A binder for this site on the preprotein translocase subunit SecA, from Bacteroidota, had to meet two kinds of chemistry at once: a helical stretch with acidic and basic side chains close together, and neighbouring strands bearing aromatic and aliphatic ones. All structures and changes in binding described here were computed predictions, not experimental observations.

Target sequence: MLENSCYCCSGKAFEICCQPFLRGNRTPLIPEELMRSRYTAYVLANVDYLLETTLPSKRELYSRREIERWAKNSHWQKLEIIETEENIVMFKAYYRDKKLRPFVHYERSVFEQQEGKWYYADGTIIE

Starting binder, a 72-residue minibinder: LIYHIIYILRDEPEAHGTYLLLRSLVWGGADEEVIFEVFRGAVRRFFPEYELDDDEIRKLAKRFIAYLRARQ

Computed backbone of the complex, before any changes:
């Protein structure tokens, strides 16, 4: 039984799942690892990690404060990886907003590799 | 954050009229500054807790416009 299960809902302990990525001790080798670590970064409001793992050419689309406020004002409940294929991850993120209203964010995320590192590049809502 | 804004504007009754206005402006080819002004008002009205400044709202507006254009 794991005492500190990872926030990304992988079933692994945080210390051997997302924490090494967030600390910079390891780099995600596949898009799913990156997606799980980014979800955990939202749970922990780790804005630096979210920006650092966003494709450099896309970072100007986001503000640090926008990311921080959303991460902190949301009650993140569950991550469910639906499908992975090459550079695509389809996932559901379950959260409640500040008024405790429930949401399911279903996204098809595209990842790109640059200089041997995976980055989040784009996402589309799946309805 | 942009997707949360979309869910609220699109699906909440008190915001839905604003969503339809923004959609008609985008699909009708309105100037992006006009769309920004309407979008900013919506953000101020429905999402005051985020305390966003105009530059931050402009970034969100561009992503909102892109979202709507993809569905035209």
């Amino acid at each position: 039984m794991l005492e500190n299960s990872c926030y990304c809902c992988s079933g692994k302990a945080f210390e051997i799942c997302c924490q090494p990525f967030l600390r910079g001790n390891r780099t995600p080798l596949i898009p799913e690892e990156l997606m799980r670590s980014r979800y955990t970064a939202y749970v922990l409001a780790n804005v630096d990690y979210l920006l650092e793992t966003t494709l450099p050419s896309k970072r100007e689309l986001y503000s640090r404060r926008e990311i921080e406020r959303w991460a902190k004002n949301s009650h993140w409940q569950k991550l469910e990886i639906i499908e992975t294929e090459e550079n695509i991850v389809m996932f559901k993120a379950y959260y409640r907003d500040k008024k405790l209203r429930p949401f399911v964010h279903y996204e098809r995320s595209v990842f790109e590799q640059q200089e041997g590192k995976w980055y989040y590049a784009d996402g589309t809502i799946i309805e | 954050l942009i997707y949360h804004i979309i869910y609220i504007l699109r699906d909440e009754p008190e915001a839905h009229g604003t969503y339809l206005l923004l959609r008609s402006l985008v699909w009708g080819g309105a100037d992006e500054e006009v769309i920004f002004e309407v979008f900013r008002g919506a953000v101020r009205r429905f999402f005051p807790e985020y305390e966003l400044d105009d530059d931050e709202i402009r970034k969100l507006a561009k992503r909102f416009i892109a979202y709507l254009r993809a569905r035209q």

At the start, the binder's first helix lay against the target's strands, around F103, H105 and I125. Its fourth helix and the preceding loop faced the target's helical stretch, from L61 to N73.

Trial 1 changed I to Y at position 2 and K to P at position 59, and the design was predicted to bind far worse than the start. Binder K59 had rested against target L61 and hydrogen-bonded to the Y62 backbone, whereas proline kept no lasting contact. Binder Y2 gained a backbone hydrogen bond to target E66. Proline may have disturbed the fourth helix, though neither edit was tested alone.

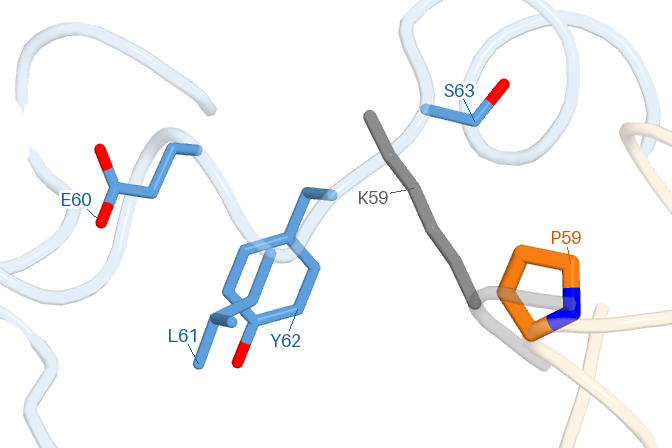
K to P at position 59 near target E60, L61, Y62 and S63, with the old side chain gray, the new one orange and target residues blue. Only one of the repeated predictions is pictured each time, with dashes for its possible hydrogen bonds; the description keeps to bonds found in a majority of the models.

Trial 2, Y to M at position 7, was predicted to bind worse. The tyrosine had lain against target F103, H105 and I125 and hydrogen-bonded to H105. Methionine kept only F103, suggesting that a flexible chain could not replace a broad ring with a polar tip.

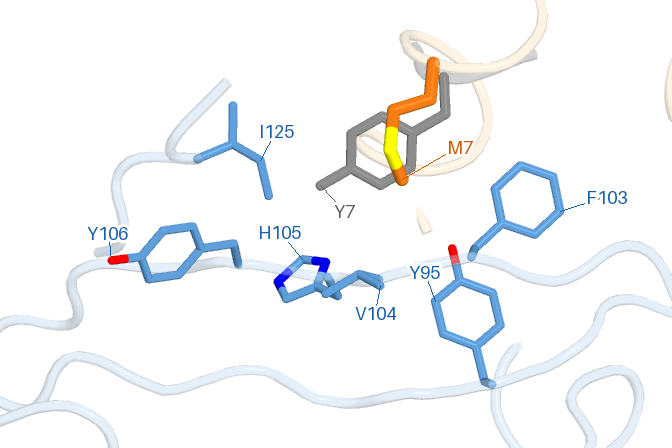
Y to M at position 7, with target F103, H105 and I125.

In trial 3, I to W at position 2 and Y to E at position 3 gave worse predicted binding. Binder W2 reached target I125. Binder E3 still touched target H105 and I125, but lost the tyrosine's hydrogen bond to the G123 backbone and sat near the acidic E107. Repulsion may have contributed, though the tryptophan's share was unknown.

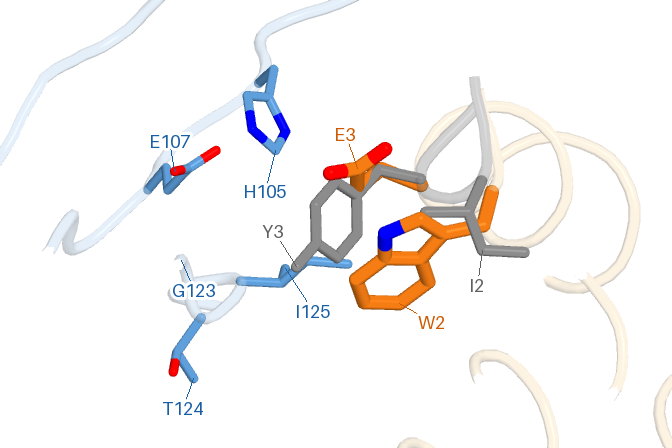
Y to E at position 3 and I to W at position 2, with target H105, E107, G123 and I125.

Trial 4 changed R to I at position 63 and was also predicted to bind worse. Arginine had lain along target L61 and Y62 and formed a salt bridge with E66. Isoleucine, short and uncharged, only grazed L61, and binder E51 also lost its salt bridge to target R69.

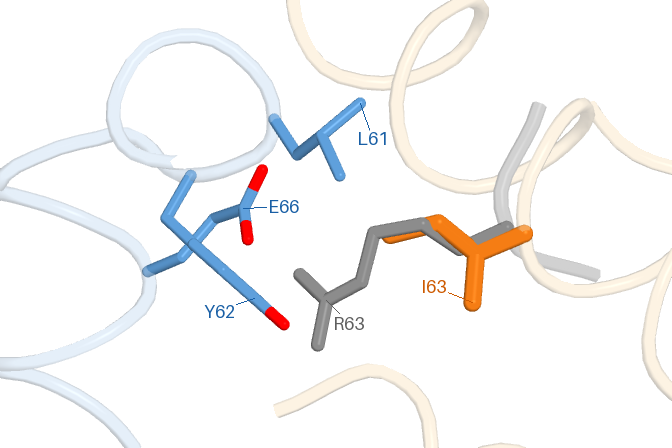
R to I at position 63, with target L61, Y62 and E66.

With R to Y at position 63, trial 5 was predicted to bind worse than the start. Tyrosine gave up the arginine's contacts and merely brushed target G123. Bulk alone apparently could not replace a long chain ending in a positive charge.

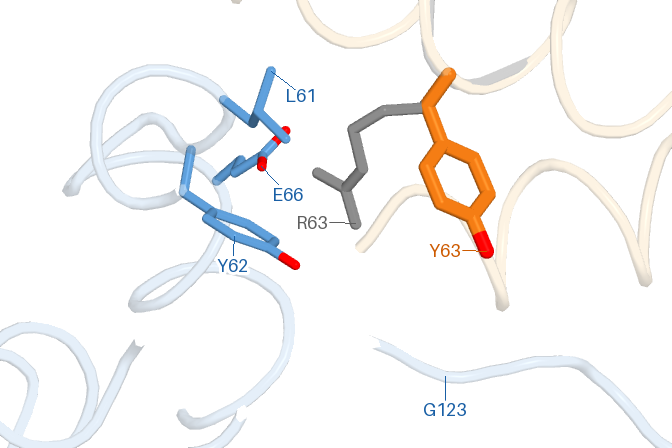
R to Y at position 63, with target L61, Y62, E66 and G123.

Trial 6 combined L to M at position 1 with D to W at position 53, and the result was predicted to bind better. Methionine kept the leucine's contacts with target E66 and W70 and added R69. Tryptophan settled against target R65, which aspartate had hardly reached, and an indole can pair favorably with arginine's flat, charged end. Either edit could have been responsible, and both were carried forward in the best design so far.

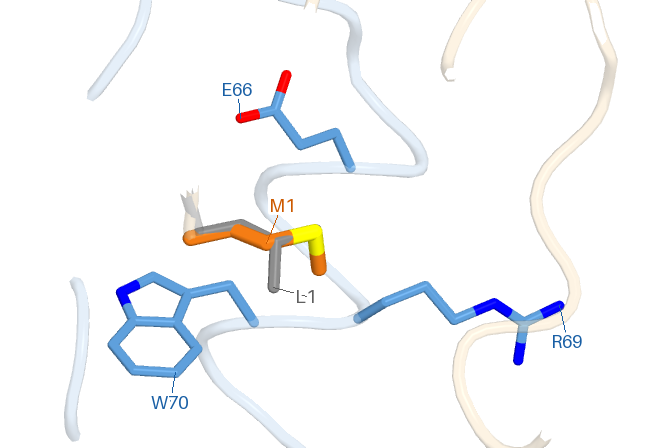
L to M at position 1, with target E66, R69 and W70.

Trial 7, Y to D at position 67, was predicted to bind worse than that new design. Tyrosine had only skimmed target I125 and E127, and aspartate held no contact. So small a loss explained little, although an acid near E127, or aspartate's poor fit to helices, might have mattered.

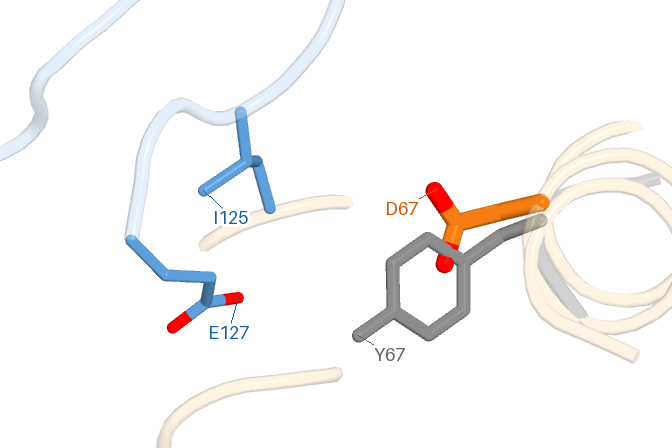
Y to D at position 67, with target I125 and E127.

In trial 8, L to D at position 52 worsened predicted binding. Leucine had lightly touched target R65, E66 and R69. Aspartate made a backbone hydrogen bond to R65, but the salt bridge from binder E51 to target R69 disappeared. Replacing a hydrophobic side chain with a charge may have rearranged the loop.

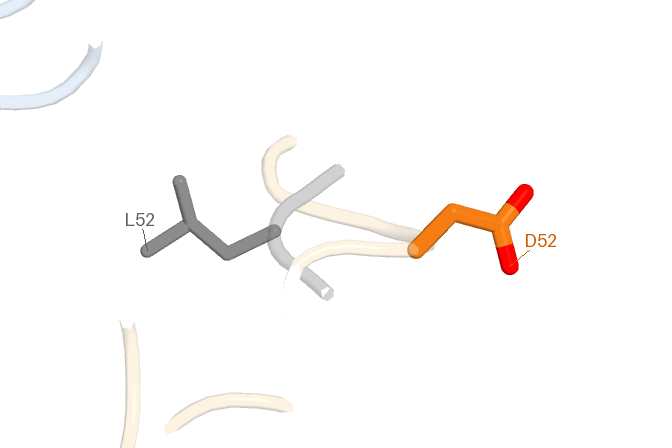
L to D at position 52, with the old binder laid onto the new pose.

Trial 9 paired R to K at position 63 with R to Y at position 71 and was predicted to bind far worse. Lysine preserved the arginine's contacts with target L61, Y62 and E66, salt bridge included, while binder Y71 gained a hydrogen bond to the backbone of target I125. These contacts did not explain the large drop.

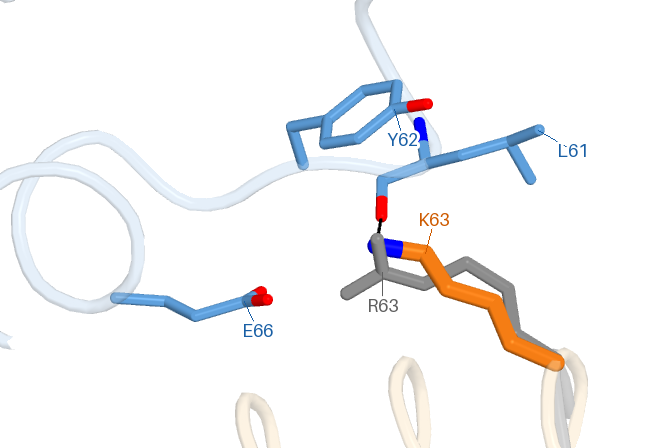
R to K at position 63, with target L61, Y62 and E66.

Trial 10 changed E to M at position 56 and L to F at position 60, and predicted binding was much worse. Methionine touched target S63 and E66 but could not keep the glutamate's salt bridge to R65, and binder W53 left R65 too. Phenylalanine met target E66 as leucine had. The lost charge was a plausible cause, though it was not isolated.

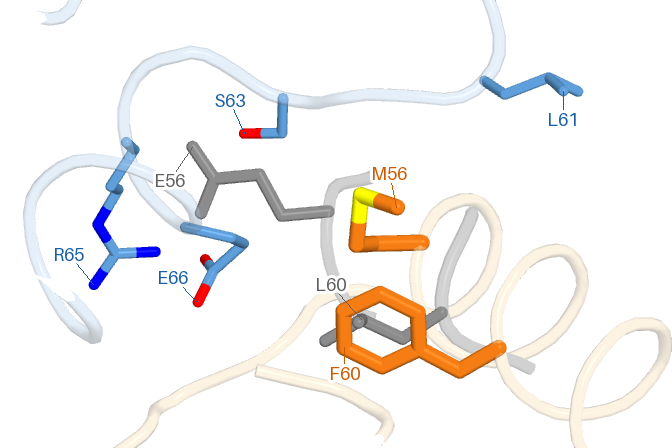
E to M at position 56 and L to F at position 60, with target S63, R65 and E66.

In trial 11, L to M at position 60 and R to E at position 63 produced a design predicted to bind far worse. Methionine retained the contact with target E66, but glutamate lost the arginine's hold on target L61, Y62 and E66. Charge reversal beside E66 probably contributed, in keeping with the earlier single edits at position 63.

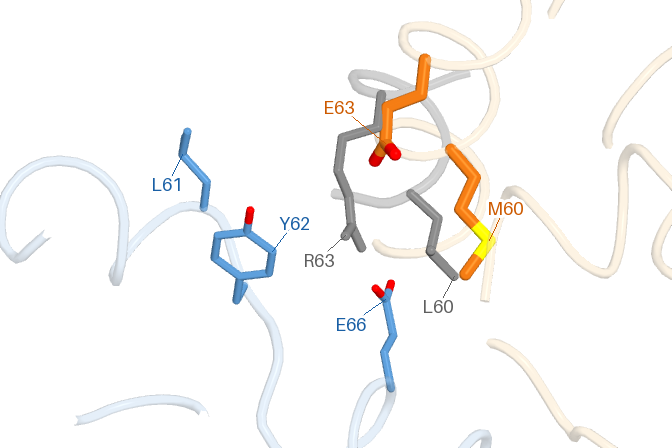
R to E at position 63 and L to M at position 60, with target L61, Y62 and E66.

Trial 12, Y to F at position 50, left predicted binding about the same. Phenylalanine kept the backbone hydrogen bond to target R69 and the contact with N73, and added W70. The hydroxyl seemed dispensable, but the edit was not kept.

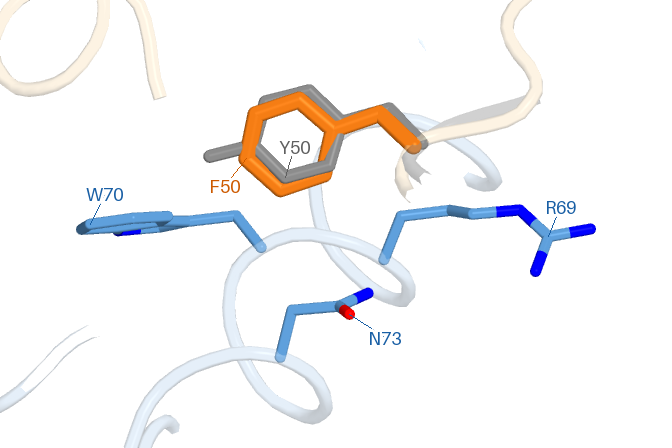
Y to F at position 50, with target R69, W70 and N73.

Trial 13 changed I to V at position 8 and was predicted to bind about as well as the best design so far. Valine still met target F103 and also touched R101, so a slightly smaller branched side chain appeared sufficient. Isoleucine stayed.

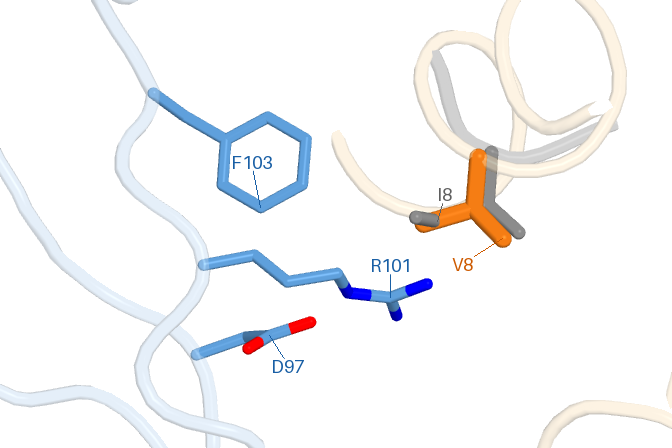
I to V at position 8, with target D97, R101 and F103.

With M to L at position 1 and Y to R at position 7, trial 14 was predicted to bind far worse. Leucine kept target W70 but lost E66 and R69. Arginine exchanged the tyrosine's contacts with target F103, H105 and I125 for a hydrogen bond to the V104 backbone. This fitted a need for the ring at binder position 7, although both edits may have cost something.

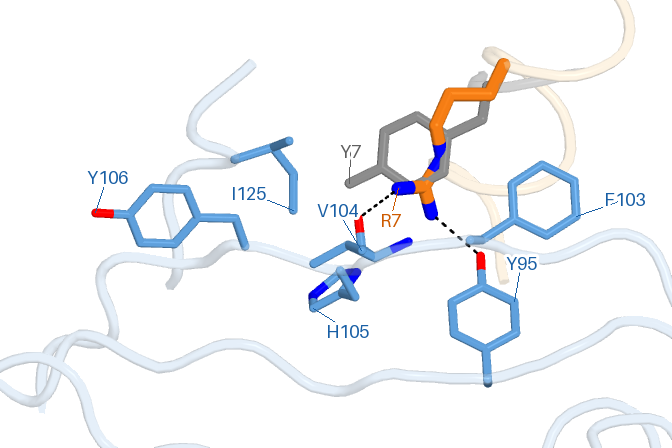
Y to R at position 7, with target F103, V104, H105 and I125.

In trial 15, E to Y at position 56 made predicted binding far worse. Glutamate had touched target S63 and formed a salt bridge with R65, whereas tyrosine scarcely reached S63. Binder E51 also lost its bonds to target R65 and R69. A bulky neutral ring seemed a poor match for this polar spot.

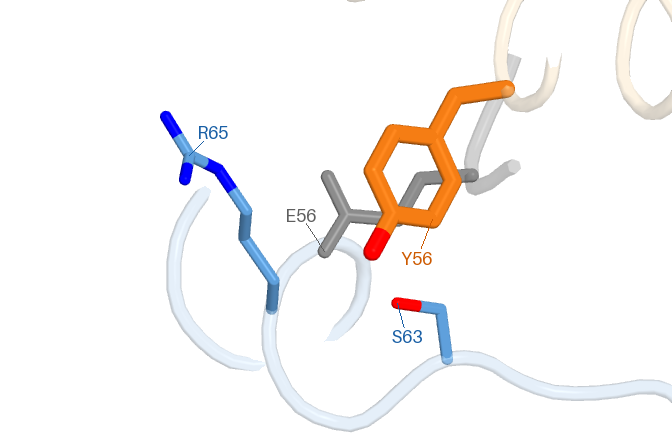
E to Y at position 56, with target S63 and R65.

Trial 16, E to D at position 56, was predicted to bind better. Aspartate kept the salt bridge with target R65 and added a hydrogen bond to S63, even as binder E51 lost its bonds to target R65 and R69. The shorter acid probably placed its carboxylate where it could serve both S63 and R65. The edit joined the best design so far.

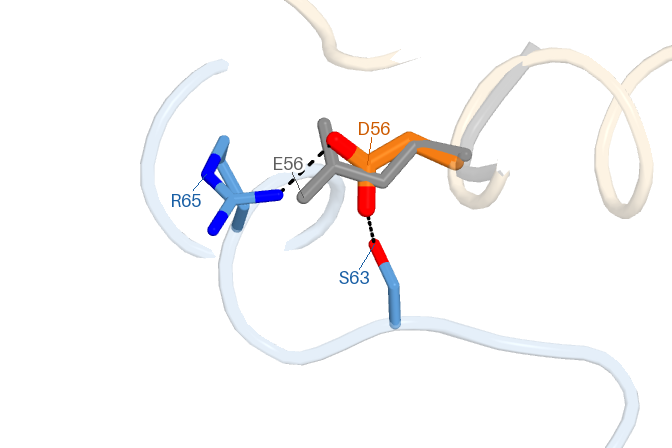
E to D at position 56, with target S63 and R65.

Trial 17 repeated I to V at position 8 on this new background, and predicted binding was essentially unchanged. Valine again kept target F103 and added R101, and again it was not carried forward.

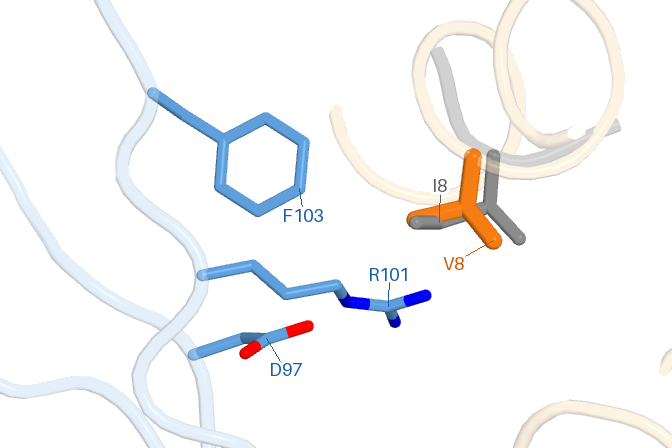
I to V at position 8, beside target D97, R101 and F103.

Trial 18 changed F to L at position 47, giving a design predicted to bind better. Neither side chain of this loop residue held a stable contact with the target, so direct contacts did not explain the gain. Elsewhere, binder I6 met target I125 and binder M1 gained a backbone hydrogen bond to target E66, while binder M1 and Y50 stopped resting against target R69. The edit may have altered how the binder sat, and it was kept.

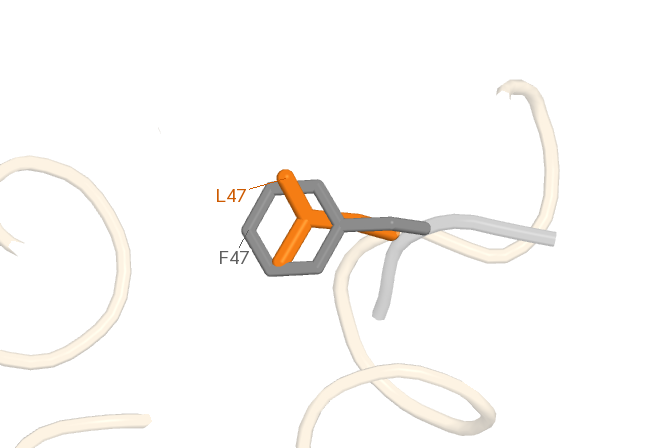
F to L at position 47 of the binder.

Trial 19 combined H to I at position 4 with L to H at position 52 and was predicted to bind far worse. Binder H4 had nestled among target W70, Y95, D97 and F103, hydrogen-bonding to Y95, and binder L52 had touched target E66. The edited binder could not be placed reliably, so its new contacts were unknown. Losing the histidine's polar ring was a plausible cause, but the earlier edit at position 52 had also hurt.

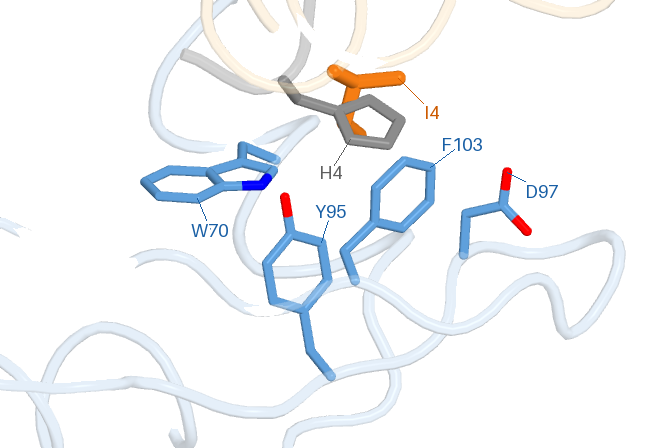
H to I at position 4, with target W70, Y95, D97 and F103.

The best design overall came from trial 18 and carried L to M at position 1, F to L at position 47, D to W at position 53 and E to D at position 56. It was predicted to bind far better than the start, with a confidently modelled interface.

Final sequence: MIYHIIYILRDEPEAHGTYLLLRSLVWGGADEEVIFEVFRGAVRRFLPEYELWDDDIRKLAKRFIAYLRARQ

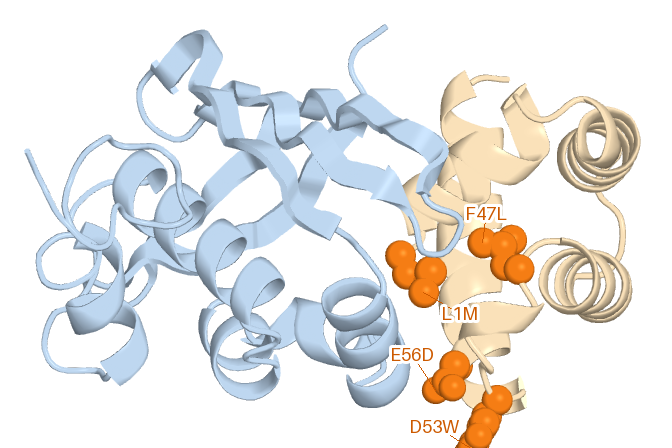
The final complex, with the target pale blue, the binder pale orange and side chains that differ from the start as orange spheres.

Against the target's strands, the predictions favored binder rings that could also hydrogen-bond: Y3 by target H105 and G123, H4 by target W70 and Y95, and Y7 across target F103, H105 and I125. Of these, only Y7 was tested alone. Against the helical stretch, they favored matched charges: an acid at binder position 56, preferably aspartate, for target S63 and R65, and arginine at binder position 63 for target L61, Y62 and E66. Binder M1 and W53 were favored as a pair, and L47 helped without a lasting target contact. Binder position 8 accepted isoleucine or valine, and position 50 tyrosine or phenylalanine.

In the binder, the predictions disfavored methionine at position 7, tyrosine at 56, isoleucine or tyrosine at 63, and aspartate at 52 or 67, even though those last two positions had only light contacts when edited alone. Paired edits argued less directly against proline in the fourth helix and against acids facing target E66 or E107.